# Reading a Nanobody Interface, One Mutant at a Time

Our target is an AraC-type arabinose-binding/dimerisation domain-containing protein, known from metagenomes.

Target sequence: MKPFRSFARFQIRWKEALGRPECPYLYRWTFLFFGYSIRLHHWLKSDDRRCFHDHSSSLISIILRGHYINVTPTGRHHVKAGSIWRAKAESRHYLDIPKGGAWTLLFFGRPYRKWCFWVDGHRRMRPLKYFHKYGIIQDENYQ

The binder is a nanobody, and this is the starting design: EVQLVESGGGVVQPGGSLRLSCVASRIIFSETWMAWYRQTPGNQRDWLATISDDGDTVYADSVKGRFTVSRDNAKNTVYLQMNSLRPEDTALYYCRDFFGNYWGQGTLVTVSS

Every structure and every binding outcome in this talk is computed; nothing here has been measured.

## Trial 1: E31D + S52A + F99S

The starting design is our first reference. In CDR1, its E31 forms a salt bridge with target R39. In CDR2, S52 sits against target L128, and in CDR3, F99 packs on target F131 and I136. E31D keeps the acid but shortens it, S52A removes a hydroxyl, and F99S replaces a large aromatic ring with a small polar group.

The E31D + S52A + F99S mutant shows poorer predicted binding, so the reference stays. The model can't place this mutant with confidence, so we have no new contacts to read. One likely factor is that serine is too small and polar to cover the greasy F131 and I136, but three mutations changed together.

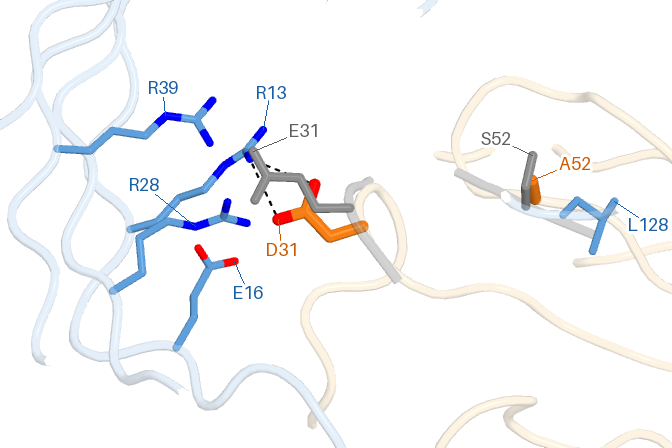
E31D and S52A beside target residues R13, E16, R28, R39 and L128, with the old side chains gray, the new ones orange and the target's residues blue. Each close-up shows one of several predicted models, with close polar atoms joined by dashes; the discussion ignores those that don't recur across predictions.

## Trial 2: E31D + D54L

E31D returns, again at the salt bridge with target R39. Its partner this time is D54L in CDR2, where D54 forms a salt bridge with target R126. Leucine is similar in size to aspartate but carries no charge.

E31D + D54L yields a binder that, compared to the reference, is predicted to grip the target far less firmly. The reference stands. The modelled pose is again too uncertain to give contacts. Leucine can't pair with the positive R126, which probably contributes, though the pair doesn't separate the two mutations.

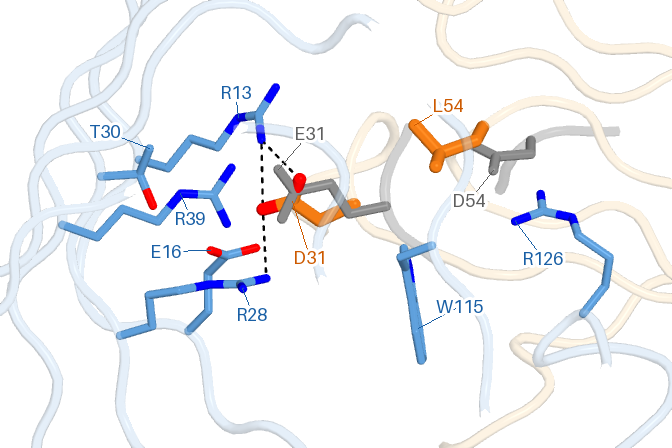
E31D and D54L, drawn with target residues R13, E16, R28, T30, R39, W115 and R126.

## Trial 3: V58I + F99Q

V58, in CDR2, packs on target L128 and H132, and V58I adds a little greasy bulk there. F99 is back too, still resting on target F131 and I136. F99Q gives it a side chain of fair length, but polar and without a ring.

The mutant's predicted affinity for the target decreases, and the reference is kept. No trustworthy pose comes with it. Glutamine is probably a poor match for a hydrophobic patch, but V58I may also play a part.

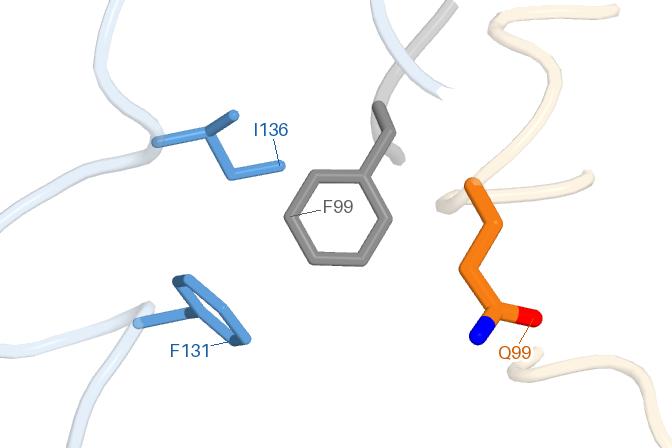
F99Q next to target residues F131 and I136.

## Trial 4: S30T + D53E + D56N

S30 in CDR1 and D53 in CDR2 make no steady contact with the target in the reference, and both changes are conservative. D56, also in CDR2, is busier: it forms a salt bridge with target R126 and packs on L128. D56N keeps the shape almost unchanged and removes the charge.

S30T + D53E + D56N seems to diminish predicted affinity, and by a large margin. The reference holds. The new contacts can't be read, because the model doesn't settle on a pose. The lost charge opposite R126 is a reasonable suspect, as asparagine can't form a salt bridge.

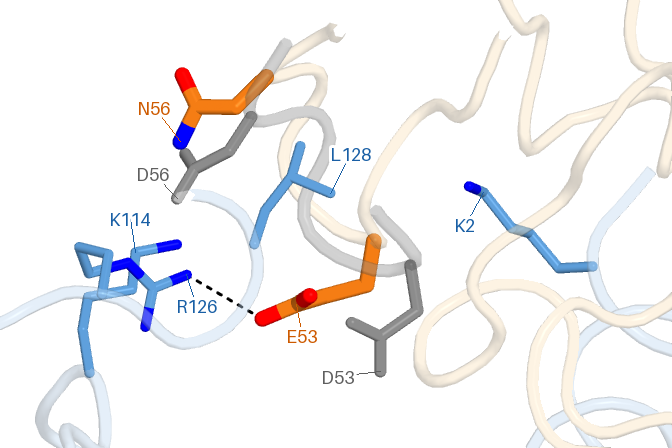
D56N and D53E with target residues K2, K114, R126 and L128.

## Trial 5: E31D + F99V

E31D appears once more at the R39 salt bridge. F99V keeps position 99 hydrophobic, but valine is much smaller than phenylalanine and has no ring to lay on target F131 and I136.

The predicted interaction between the target and this mutant suffers badly, so the reference remains. Its pose is uncertain as well. Valine may simply cover too little of the patch, although E31D is changing alongside it.

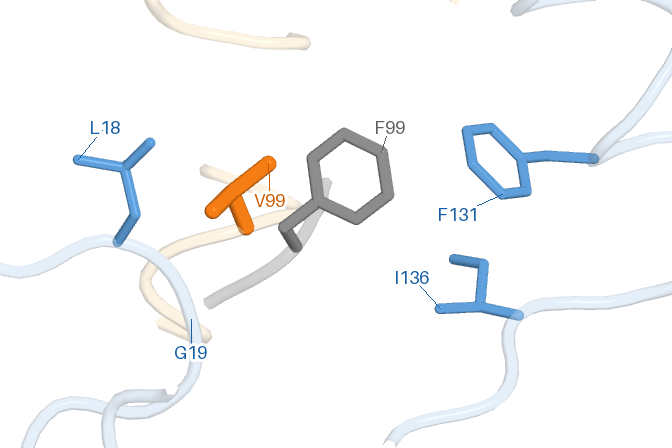
F99V laid onto the earlier design's pose, with target residues L18, G19, F131 and I136.

## Trial 6: I28H + T57M

I28, in CDR1, packs on target R13, an oily side chain against a charged one. I28H makes it polar and able to hydrogen-bond. T57, in CDR2, only grazes target L128, and T57M lengthens it.

The I28H + T57M mutant shows better predicted binding and becomes the new reference. H28 now hydrogen-bonds to the backbone of target K15 and packs on E16, while M57 still only grazes L128. The whole pose shifts: binder T50 gains a hydrogen bond and packing with target H132, D56 adds a salt bridge with K114, and E31 loses R39. Histidine probably suits this polar stretch better than isoleucine, but the shift may matter just as much.

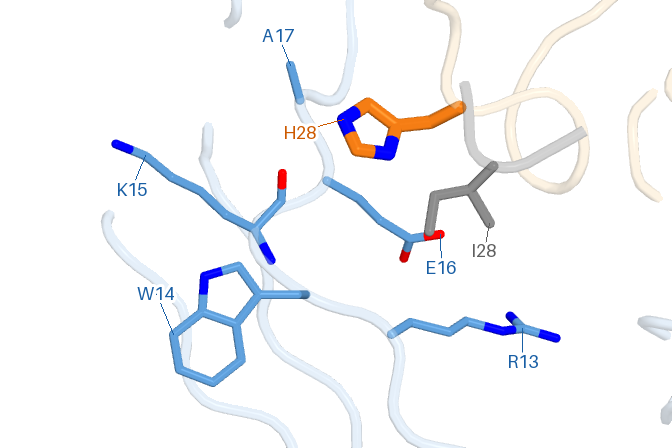
I28H among target residues R13, W14, K15, E16 and A17.

## Trial 7: F98Y + N101L + Y102M

All three mutations sit in CDR3. In the new reference, F98 packs on target F131, H132 and I136, N101 lightly touches R20 and E22, and Y102 packs on P21. F98Y adds a hydroxyl, N101L turns a polar residue greasy, and Y102M swaps a ring for a flexible chain.

F98Y + N101L + Y102M yields a binder that, compared to the reference, is predicted to grip the target about as firmly. The reference is not replaced. Y98 keeps F131 and I136 and hydrogen-bonds to the backbone of F131. L101 packs on R20 and E22, and the backbones of L101 and M102 both hydrogen-bond to E22. Meanwhile, T50 loses H132 and D56 loses K114, so gains and losses may roughly cancel.

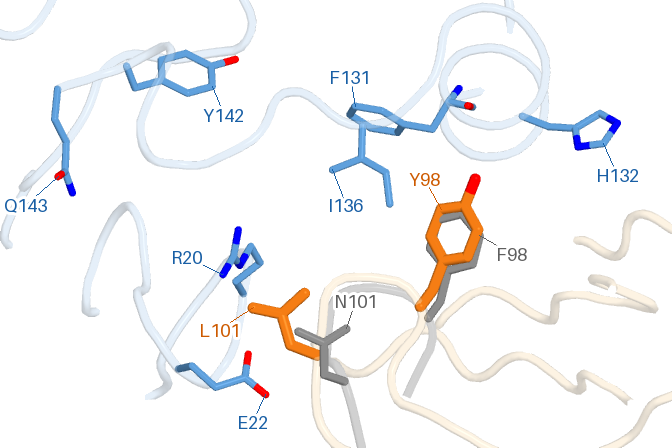
F98Y and N101L with target residues R20, E22, F131, H132, I136, Y142 and Q143.

## Trial 8: D56L + D97I + G100R

D56 now forms salt bridges with both K114 and R126 of the target, and packs on L128. D56L keeps the bulk and drops the charge. In CDR3, D97 and G100 make only slight contacts, D97 with target P21 and G100 with P21 and E22. D97I removes another acid, and G100R adds a long positive side chain.

This mutant's affinity is predicted to decrease, and the reference stays. L56 packs on L128 and K129, but leucine can't replace either salt bridge. R100 does pair with target E16, yet it sits near the like-charged R13 and R28. The pose shifts too, costing E31 its salt bridge with R13, so the blame can't be pinned on one mutation.

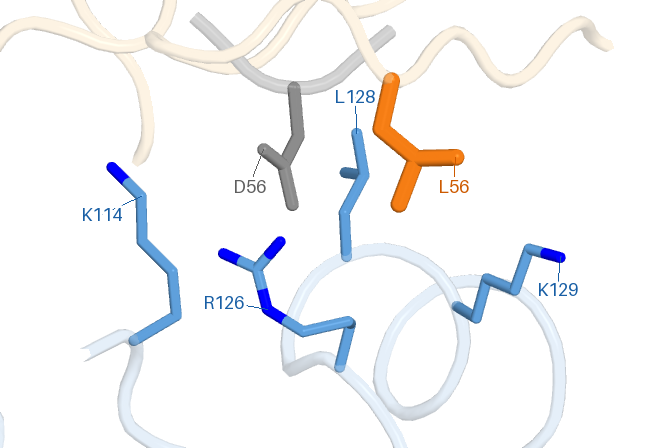
D56L near target residues K114, R126, L128 and K129.

## Trial 9: S30Y + V58L

S30 hydrogen-bonds to target E16 in this reference, and S30Y replaces a tiny side chain with a large aromatic one. V58 packs on target L128 and H132, and V58L extends it slightly.

S30Y + V58L seems to enhance predicted affinity, and this mutant is our new reference. Y30 hydrogen-bonds to target Q11 and packs on R13, while L58 keeps both of V58's partners. Elsewhere, binder V2 now packs on P21 and E31 on L18. The larger tyrosine probably covers more of the target, though V58L could share the credit.

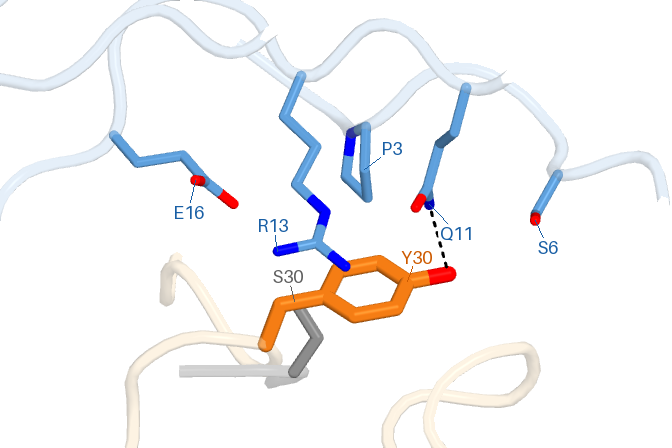
S30Y with target residues P3, S6, Q11, R13 and E16.

## Trial 10: W33Y + D53N + G100Y

W33, in CDR1, packs on target P127, L128 and F131, and W33Y offers a smaller ring with a hydroxyl. D53 has no steady contact, and D53N removes its charge. G100 barely brushes target P21, and G100Y gives it a full aromatic side chain.

The predicted interaction with the target is essentially unaffected, so the reference carries on. Y33 holds all three of W33's partners, and N53 still touches nothing steadily. Y100 packs on target G19 and hydrogen-bonds to its backbone. However, the pose shifts and E31 gives up its packing on E16 and L18, which may offset the new contact.

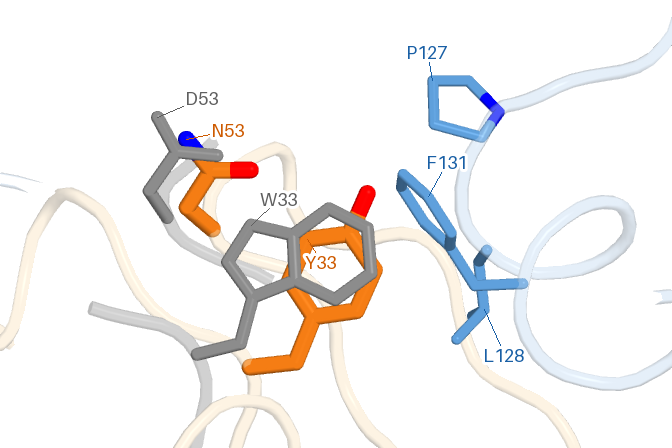
W33Y and D53N with target residues P127, L128 and F131.

## Trial 11: H28T + D56S

H28 packs on target E16 and A17 and hydrogen-bonds to the backbone of A17. H28T is smaller and has no ring. D56 still bridges K114 and R126, and D56S is a short, neutral replacement.

The H28T + D56S mutant shows poorer predicted binding, and the reference is retained. T28 keeps only E16. S56 manages a hydrogen bond to R126, but without a charge it can form no salt bridge, a likely part of the loss.

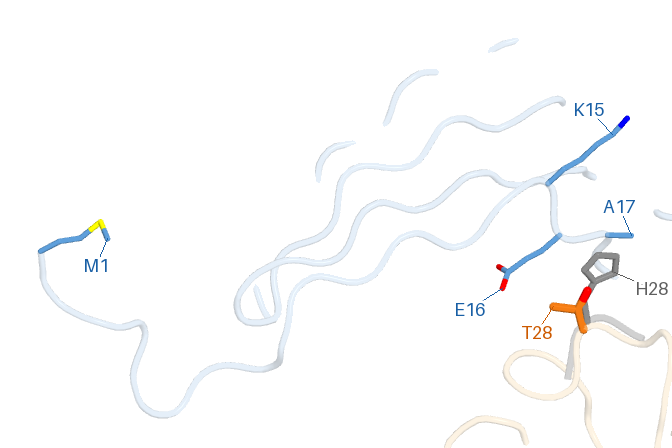
H28T beside target residues M1, K15, E16 and A17.

## Trial 12: Y30N + F99Y

Y30 hydrogen-bonds to target Q11 and packs on R13. Y30N trims it to a small polar side chain. F99 sits on F131 and I136, and F99Y keeps the ring but adds a hydroxyl.

Y30N + F99Y yields a binder that, compared to the reference, is predicted to grip the target less firmly. The reference survives. N30 only grazes E16, and Y99 turns to G19 and R20, keeping I136 but losing F131. The hydroxyl may be unwelcome in that greasy pocket, while the smaller N30 gives up contact of its own.

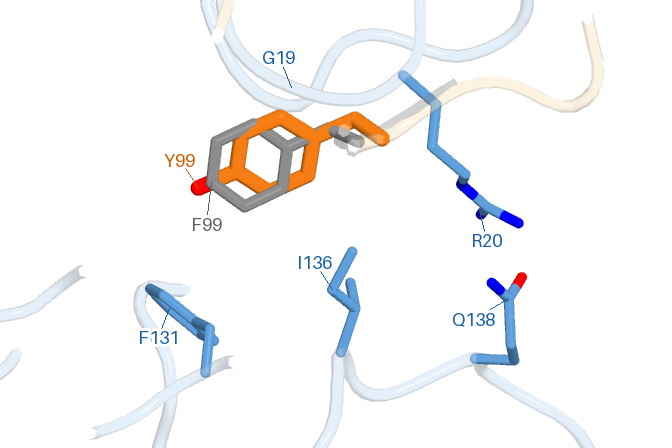
F99Y with target residues G19, R20, F131, I136 and Q138.

## Trial 13: W33L + L58Q + F99L

Here, three hydrophobic positions change at once. W33L and F99L replace rings with a branched chain, at the P127, L128 and F131 surface and at the F131 and I136 patch. L58Q puts a polar group against L128 and H132.

This mutant's predicted affinity falls sharply, and the reference stays. L33 loses P127, Q58 loses H132, and L99 keeps both partners. E31 also loses its salt bridge with R13, and H28 its hydrogen bond to A17. Fewer aromatic rings on this greasy surface could well explain part of it.

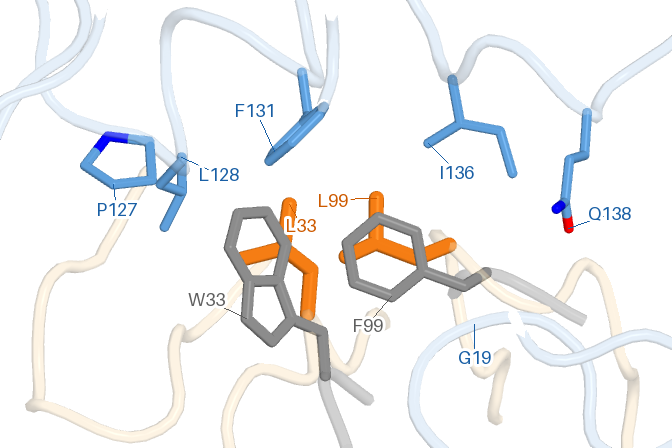
F99L and W33L with target residues G19, P127, L128, F131, I136 and Q138.

## Trial 14: W33Y + D53N + Y102R

W33Y and D53N return, now with Y102R in CDR3. Y102 packs on target P21, and Y102R trades its ring for a long positive side chain.

W33Y + D53N + Y102R seems to enhance predicted affinity, which makes this the new reference. Y33 again covers P127, L128 and F131, N53 remains without a steady contact, and R102 has none either. S52 now packs on L128, while V2 loses P21. These contacts don't really explain the gain.

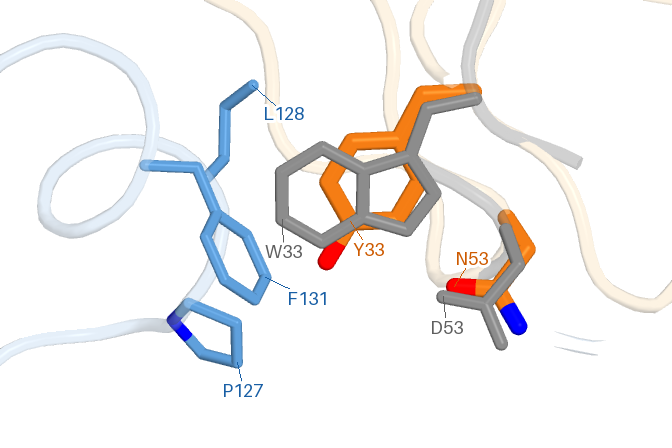
W33Y and D53N in this mutant, with target residues P127, L128 and F131.

## Trial 15: D54G + D56W

Both mutations fall on the acids of CDR2. D54 forms a salt bridge with R126, while D56 bridges K114 and R126 and packs on L128. D54G removes the side chain altogether, and D56W installs a large, neutral ring.

The predicted interaction between the target and this mutant suffers severely, so the reference is unchanged. No reliable pose emerges. Two negative charges facing K114 and R126 are gone, which is probably costly.

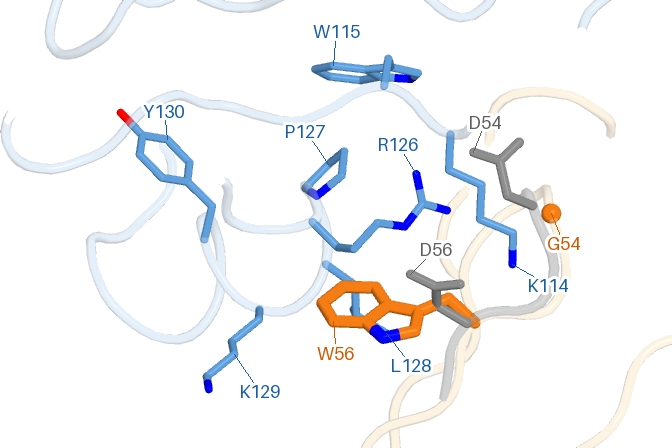
D56W and D54G laid onto the earlier design's pose, with target residues K114, W115, R126, P127, L128, K129 and Y130.

## What this target wants from a binder

The best design overall is the mutant from trial 14, predicted to bind far better than the start: EVQLVESGGGVVQPGGSLRLSCVASRIHFYETYMAWYRQTPGNQRDWLATISNDGDMLYADSVKGRFTVSRDNAKNTVYLQMNSLRPEDTALYYCRDFFGNRWGQGTLVTVSS

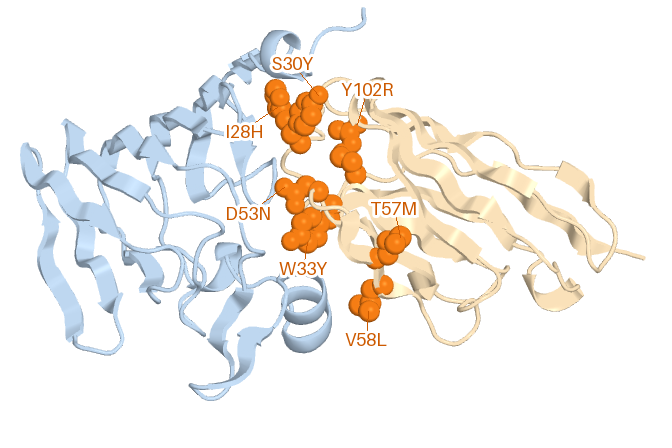
The whole final complex, target pale blue and binder pale orange, with side chains that differ from the start as orange spheres.

The predictions favor a greasy, aromatic centre flanked by acids. At position 99, keep phenylalanine on target F131 and I136: serine, glutamine, valine, tyrosine and leucine all appear in weaker mutants, though always with other mutations. Position 98 seems to accept phenylalanine or tyrosine. Position 33 takes tryptophan or tyrosine against P127, L128 and F131, while leucine appears only in a mutant that does far worse. Leucine at 58 fits L128 and H132.

Keep aspartate at 54 and 56, facing target R126 and K114. Every replacement tried there accompanies a loss, whether neutral, greasy or bulky. Glutamate at 31 looks worth keeping near R13 and R28, but E31D was never tested alone. Histidine at 28 and tyrosine at 30 suit the polar edge around Q11, R13 and E16, again with shared credit. Arginine at 102 comes with a gain that its contacts leave unexplained.

Above all, avoid stripping acids from CDR2 or rings from the centre. Whether the final design truly binds is still unknown.